Scientist: Our target is a tail length tape measure protein, possibly one domain of it. The site is mostly helical, with a few loop residues.

Target sequence: MVAKFTLKKNPTFKAKVSISRPGEEDGELEVTYRHLSQKQFQAISKPFQDKLAKLNEDEGDNQEEILYLMAGYIMDIAEGWELEDEFSHEVIVGMIGDYPRSFDAITSAYQREIWGLRQK

Starting minibinder, 87 residues: SELEAKLEDLEENFDDSEEKADEIVDLIEEASGEDDEEYRERLRLLVLGYIMKYLAYRLHARSAGIPEEEIRERFRELRREAIEALQ

Predicted structure:
């Protein structure tokens, strides 16, 4: 065994994400993702899915809570991006609110890269 | 196809999403003949990822006032991506 203990470096990878913008061509954003193990991904994903399912059952206005959860999930799978804006929960909440398909685009790019399912 | 039907069922019924995900993985394993535990786990993660994206997008898109036809089009795209990835 030749493992070296460090506190500063976890594996990451970068991927470009196309995000739909109202009335414009798609924007491109490079995201720095965490290279999570399958166990780590499950541990993040299960609570998120459970909370979404409960909100799906509610009839109340849960928009703010939904955005809050979605931004948290993005921060669980990624740690940065190429934008000058701070990669933070508050900024990401605003992004999802302004660009409704950004969440799906960012999470889909992660899934394609981390699972290694290529087109050919 | 049976895979398409199971994915559509999952899209409408999130109550037992983990059990429905296992059913989809079982279907794919029977069709492919593969029995690799790592492969099975990757398929399960992909199916569960589809569930999360579908639910999150639906909840957000409806509260943001996105037209239902646009939402349905995105679901068709997501299902197509899932089927392609699961093959």
């Amino acid at each position: 065994m030749v493992a070296k203990f460090t506190l500063k470096k976890n594996p990451t990878f970068k991927a470009k994400v196309s995000i739909s913008r109202p009335g414009e061509e798609d924007g491109e954003l490079e995201v720095t993702y965490r290279h999570l193990s399958q166990k780590q991904f499950q541990a993040i994903s299960k609570p998120f899915q459970d909370k979404l399912a409960k909100l799906n059952e509610d009839e109340g206005d849960n928009q703010e809570e939904i955005l809050y959860l979605m931004a948290g999930y993005i921060m669980d799978i990624a740690e940065g991006w190429e934008l000058e804006d701070e990669f933070s929960h508050e900024v990401i909440v605003g992004m999802i609110g302004d660009y409704p398909r950004s969440f799906d685009a960012i999470t889909s790019a992660y899934q394609r890269e981390i699972w290694g399912l290529r087109q050919k | 196809s049976e895979l398409e039907a199971k994915l559509e069922d999952l899209e409408e019924n999130f109550d037992d999403s983990e059990e429905k995900a296992d059913e989809i993985v079982d279907l794919i394993e029977e069709a492919s003949g593969e029995d690799d535990e790592e492969y099975r786990e990757r398929l399960r993660l992909l199916v569960l990822g589809y569930i999360m994206k579908y639910l999150a997008y639906r909840l957000h898109a409806r509260s943001a006032g996105i037209p239902e036809e646009e939402i349905r089009e995105r679901f068709r795209e997501l299902r197509r991506e899932a089927i392609e990835a699961l093959q």

Colleague: Every structure and outcome here is computed, with no binding measurements behind it. Each trial modifies the working design, and only predicted improvements carry forward.

Scientist: By your best estimate, do binder changes E38->R and R44->A in helix 3 strengthen, weaken or preserve binding?

Colleague: They weaken it, by this estimate. E38 and R44 only graze target Q38 and Q42, respectively, and the variant cannot be placed confidently, so the contacts offer little explanation.

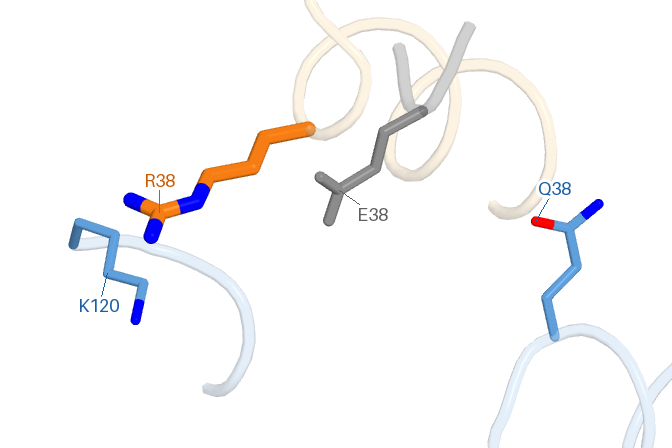
E38->R beside target Q38 and K120, with the old side chain gray, the new orange and target residues blue. The close-ups each come from a single predicted structure, whose polar contacts are dashed; the text goes by what most predictions agree on, which may be fewer bonds.

Scientist: With E18->A and G49->E, should we expect improvement?

Colleague: No, expect a decline. No reliable pose emerges. Alanine cannot keep helix 2's salt bridge to target K46, and glutamate may crowd the spot where G49's backbone hydrogen-bonds to target Q111.

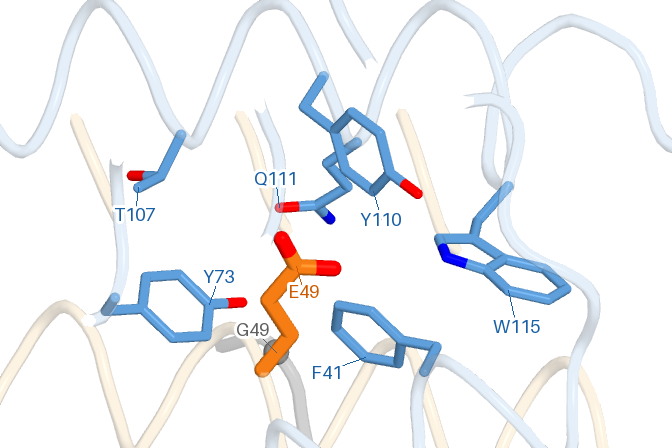
G49->E near target Y73, T107 and Q111.

Scientist: Do F14->S, E41->K and L45->W make the binder stick better?

Colleague: No, predicted binding worsens. L45 in helix 3 rests against target Q38, Q42 and W115. Tryptophan may be too bulky there, but the new placement is uncertain and three residues change together.

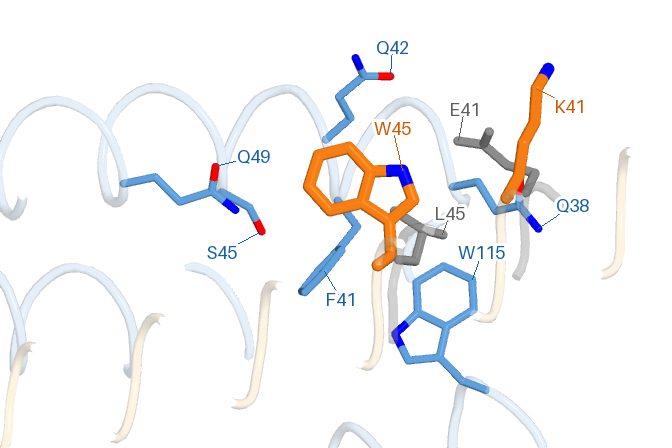
L45->W and E41->K near target Q38, Q42 and W115.

Scientist: How would you describe the impact of R58->Q and H60->M?

Colleague: Negative, the prediction suggests, with no dependable pose. R58 hydrogen-bonds to target N56, which shorter glutamine might miss. H60 lies against target L67, M70 and P100; methionine's own effect is unknown.

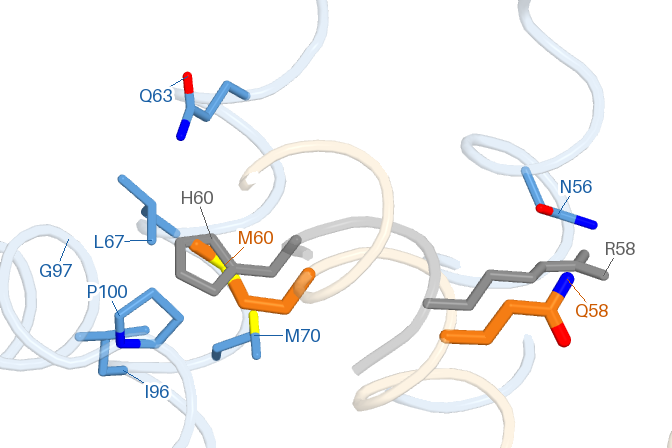
H60->M and R58->Q near target N56, L67 and M70.

Scientist: Do L27->F, K53->N and H60->L cost us anything?

Colleague: No, predicted binding gains greatly, and all three enter the working design. K53 hydrogen-bonds to target S108, whereas N53 bonds to both target T107 and S108. L60 settles against hydrophobic target I66, M70 and I96. Either could help, though neither is isolated. Position 27 makes no lasting contact before or after.

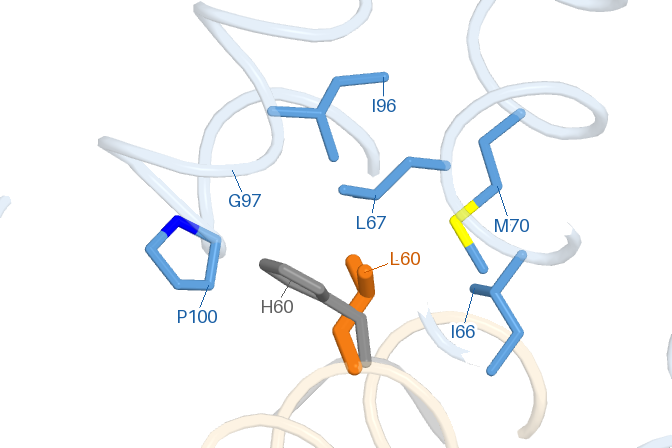
H60->L near target I66, M70 and I96.

Scientist: What is your estimate for Y39->R with E81->F?

Colleague: Much weaker binding, as computed. F81 in helix 4 gains packing against target R112, but R39 loses tyrosine's contact with target L117, a nonpolar neighbor that probably prefers the ring.

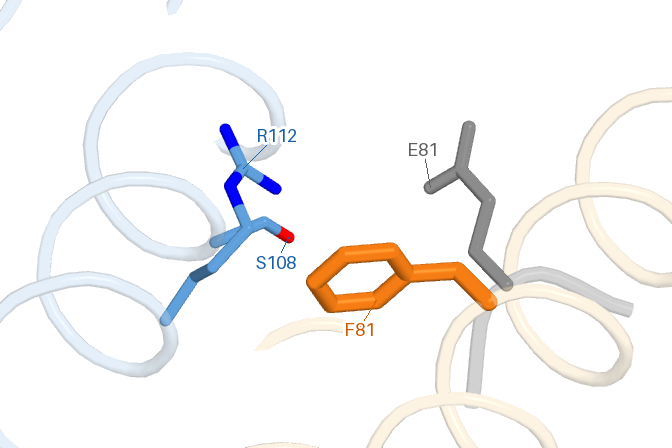
E81->F near target S108 and R112.

Scientist: Should we expect L59->Y and E77->Q to help?

Colleague: No, expect a steep decline, without a trustworthy pose. L59 nestles among target L52, L55, N56, I66 and M70, where tyrosine may not fit. Neutral Q77 also forfeits the salt bridge to target R101.

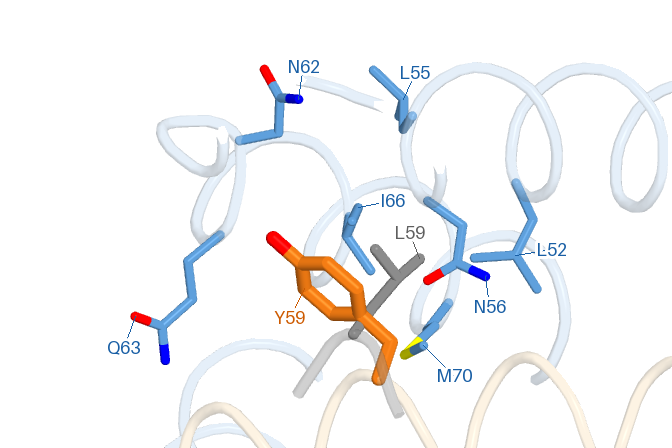
L59->Y near target L52, I66 and M70.

Scientist: Does the binder hold better with G49->N, A56->S and E68->N?

Colleague: No, it is predicted to hold far worse, although N49 adds a hydrogen bond to target S108. A56 touches target M70 and F103, while serine keeps only M70, suggesting that a hydroxyl suits this greasy patch poorly. Position 68 stays off the interface.

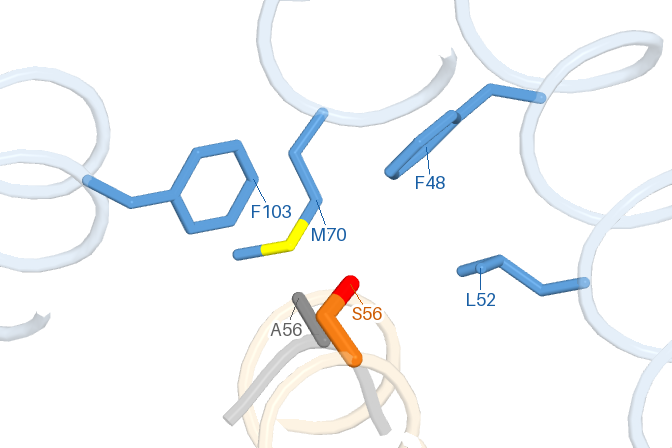
A56->S near target M70 and F103.

Scientist: What impact do F14->W, L59->I and S63->A have?

Colleague: Strongly negative, as modelled. The binder's loop residue F14 lies on target A53, N56 and E57; tryptophan merely brushes N56. Isoleucine, branching nearer the backbone, loses target L55 and M70, so shape may matter at 59. A63 retains target Q63.

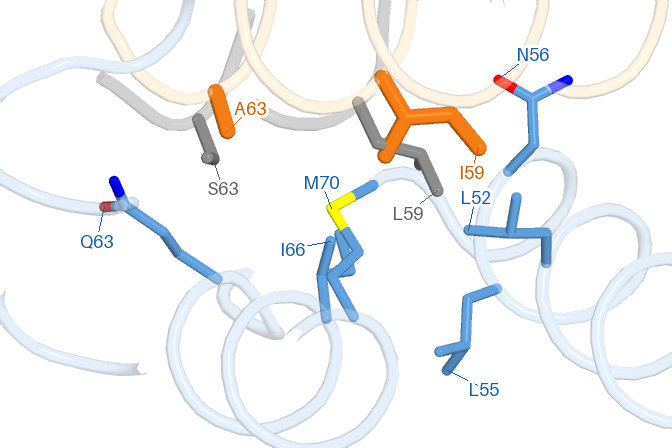
L59->I and S63->A near target L55, Q63 and M70.

Scientist: Is there a cost to S17->D, R42->M and E70->Q?

Colleague: Yes, a large predicted loss. R42 hydrogen-bonds to the target backbone at W115 and G116, which methionine's side chain cannot do. D17 loses serine's hydrogen bond to target Q49, and Q70 loses a faint contact with target R101.

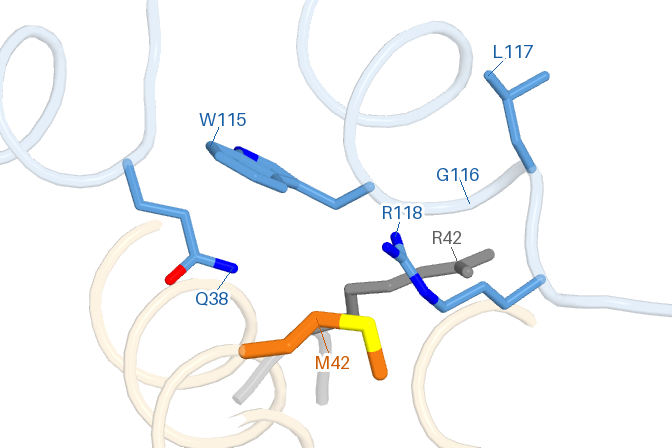
R42->M near target W115, G116 and R118.

Scientist: Would L48->G and L55->K strengthen, weaken or preserve binding?

Colleague: Weaken it, by this prediction. Binder L55 covers target L52, A53 and N56, while lysine finds no steady partner. G48 gives up a light touch on target Q49 and may loosen helix 3.

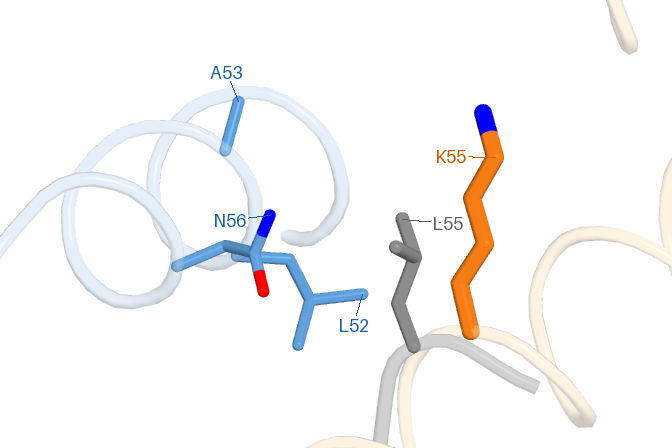
Binder L55->K near target L52, A53 and N56.

Scientist: If we introduce L55->F and L60->Y, should the binder improve?

Colleague: No, a decline is expected. F55 loses target A53 and the backbone hydrogen bond to target N56. Y60 reaches target Q63, L67 and P100 but leaves I96. The larger rings may fit less snugly than leucine.

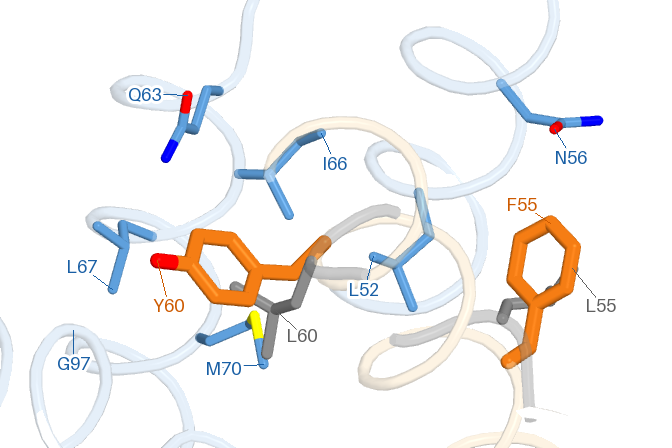
L60->Y and L55->F near target L52, N56 and L67.

Scientist: Do S17->N and N53->S tighten binding?

Colleague: No, computed binding is far worse. N17 loses the hydrogen bond to target Q49. S53 keeps its bond to target T107 but not S108, perhaps being too short to bridge both hydroxyls.

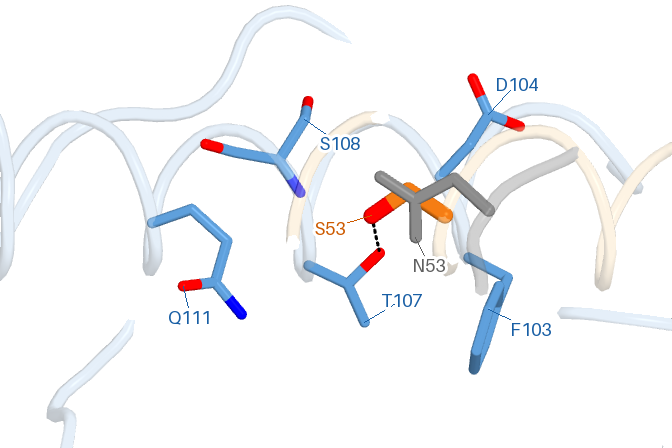
N53->S near target D104, T107 and S108.

Scientist: How would you rate D15->K with A85->E?

Colleague: Positive, in the prediction, and both join the working design. Loop residue D15 barely reaches target E57, a like charge; lysine forms a salt bridge with it. Position 85 goes from grazing target L117 to lying against target R112. Charge matching plausibly helps at either spot.

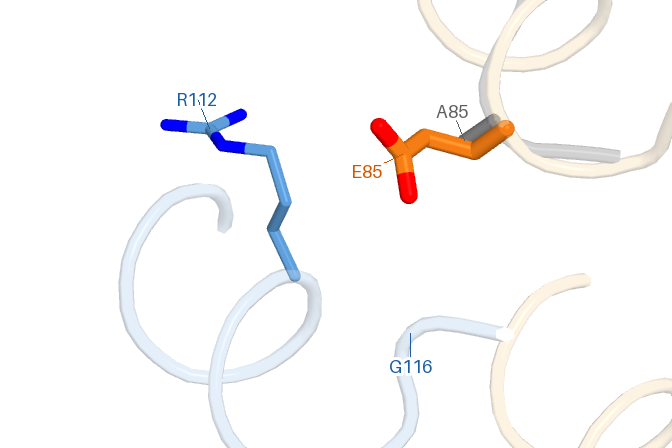
A85->E near target R112 and G116.

Scientist: Do we lose anything with A56->V and Y57->L?

Colleague: Yes, a great deal of predicted binding. Valine adds target F48 and L52, but binder L59 loses target M70, so extra bulk may displace the helix. L57 also gives up tyrosine's packing against target P100.

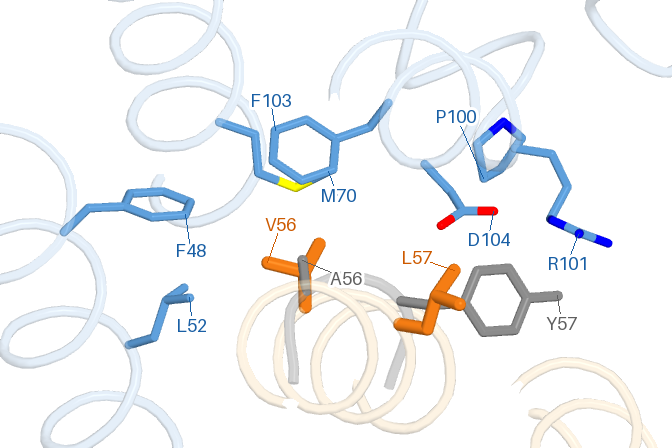
A56->V and Y57->L near target F48, M70 and P100.

Scientist: What is your best estimate for E38->D and L43->A?

Colleague: They strengthen binding, by this estimate, and both are kept. A43 still touches target L117, and D38 now skims target Q38. Nearby, binder E41 gains packing against target Q38, and binder R42 against target W115. Smaller side chains may let helix 3 settle, though the cause is unclear.

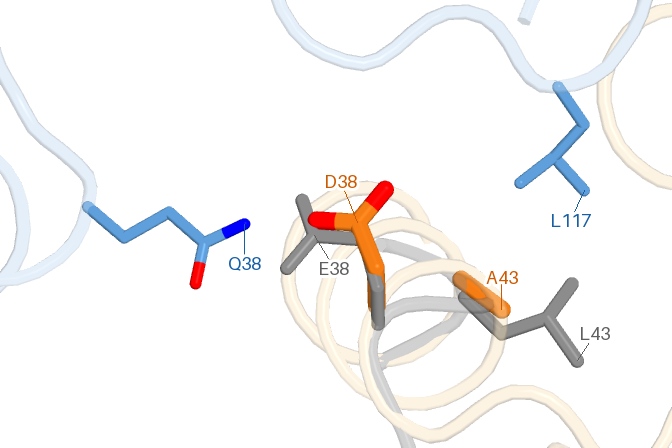
L43->A and E38->D near target Q38 and L117.

Scientist: Should we expect improvement from N53->L, L59->Q and L78->Y?

Colleague: No, expect a sharp decline. L53 loses the hydrogen bonds to target T107 and S108. Q59 bonds to target N62 but abandons target L52 and L55. Both swaps seem to mismatch the local polarity, and Y78's new hydrogen bond to target D104 does not rescue the trial.

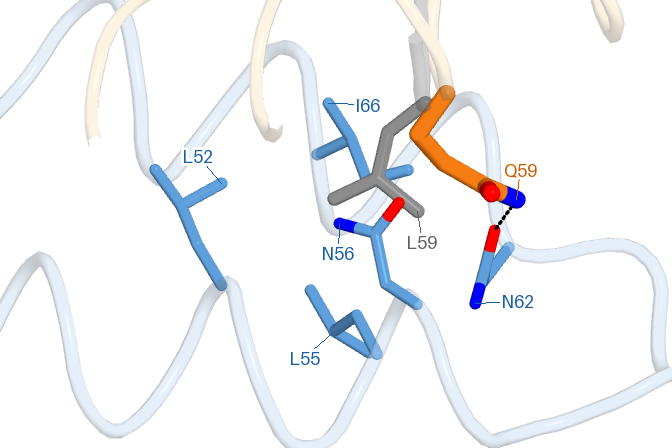
L59->Q near target L52, L55 and N62.

Scientist: Which design comes out best overall?

Colleague: The one carrying L27->F, K53->N, H60->L, D15->K, A85->E, E38->D and L43->A. It is predicted to bind far better than the start, with a confidently modelled interface.

Final sequence: SELEAKLEDLEENFKDSEEKADEIVDFIEEASGEDDEDYRERARLLVLGYIMNYLAYRLLARSAGIPEEEIRERFRELRREAIEELQ

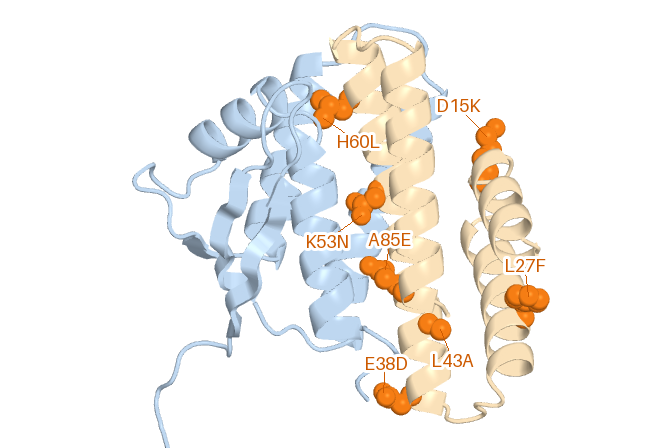
The final complex, with the target pale blue, the binder pale orange and changed side chains as orange spheres.

Scientist: So what does this target want from a binder?

Colleague: The predictions favor an interface carried by helix 3, with leucines at binder positions 55, 59 and 60 and a small alanine at 56 against the target's hydrophobic patch of L52, I66, M70, I96 and F103. They favor asparagine at 53, bridging target T107 and S108, and arginine at 42, reaching the target backbone at G116. Binder Y39, L45 and L46 pack around target W115 and L117, and binder M52 against target F48 and Y73.

At the edges, the favored design pairs opposite charges: binder K15, E18 and E85 with target E57, K46 and R112. Since every trial bundles changes, these preferences are inferences. The predictions lean against enlarging G49 or A56, putting rings at 45, 55, 59 or 60, making 55 or 59 polar, and giving up the hydrogen bonds at 42 and 53.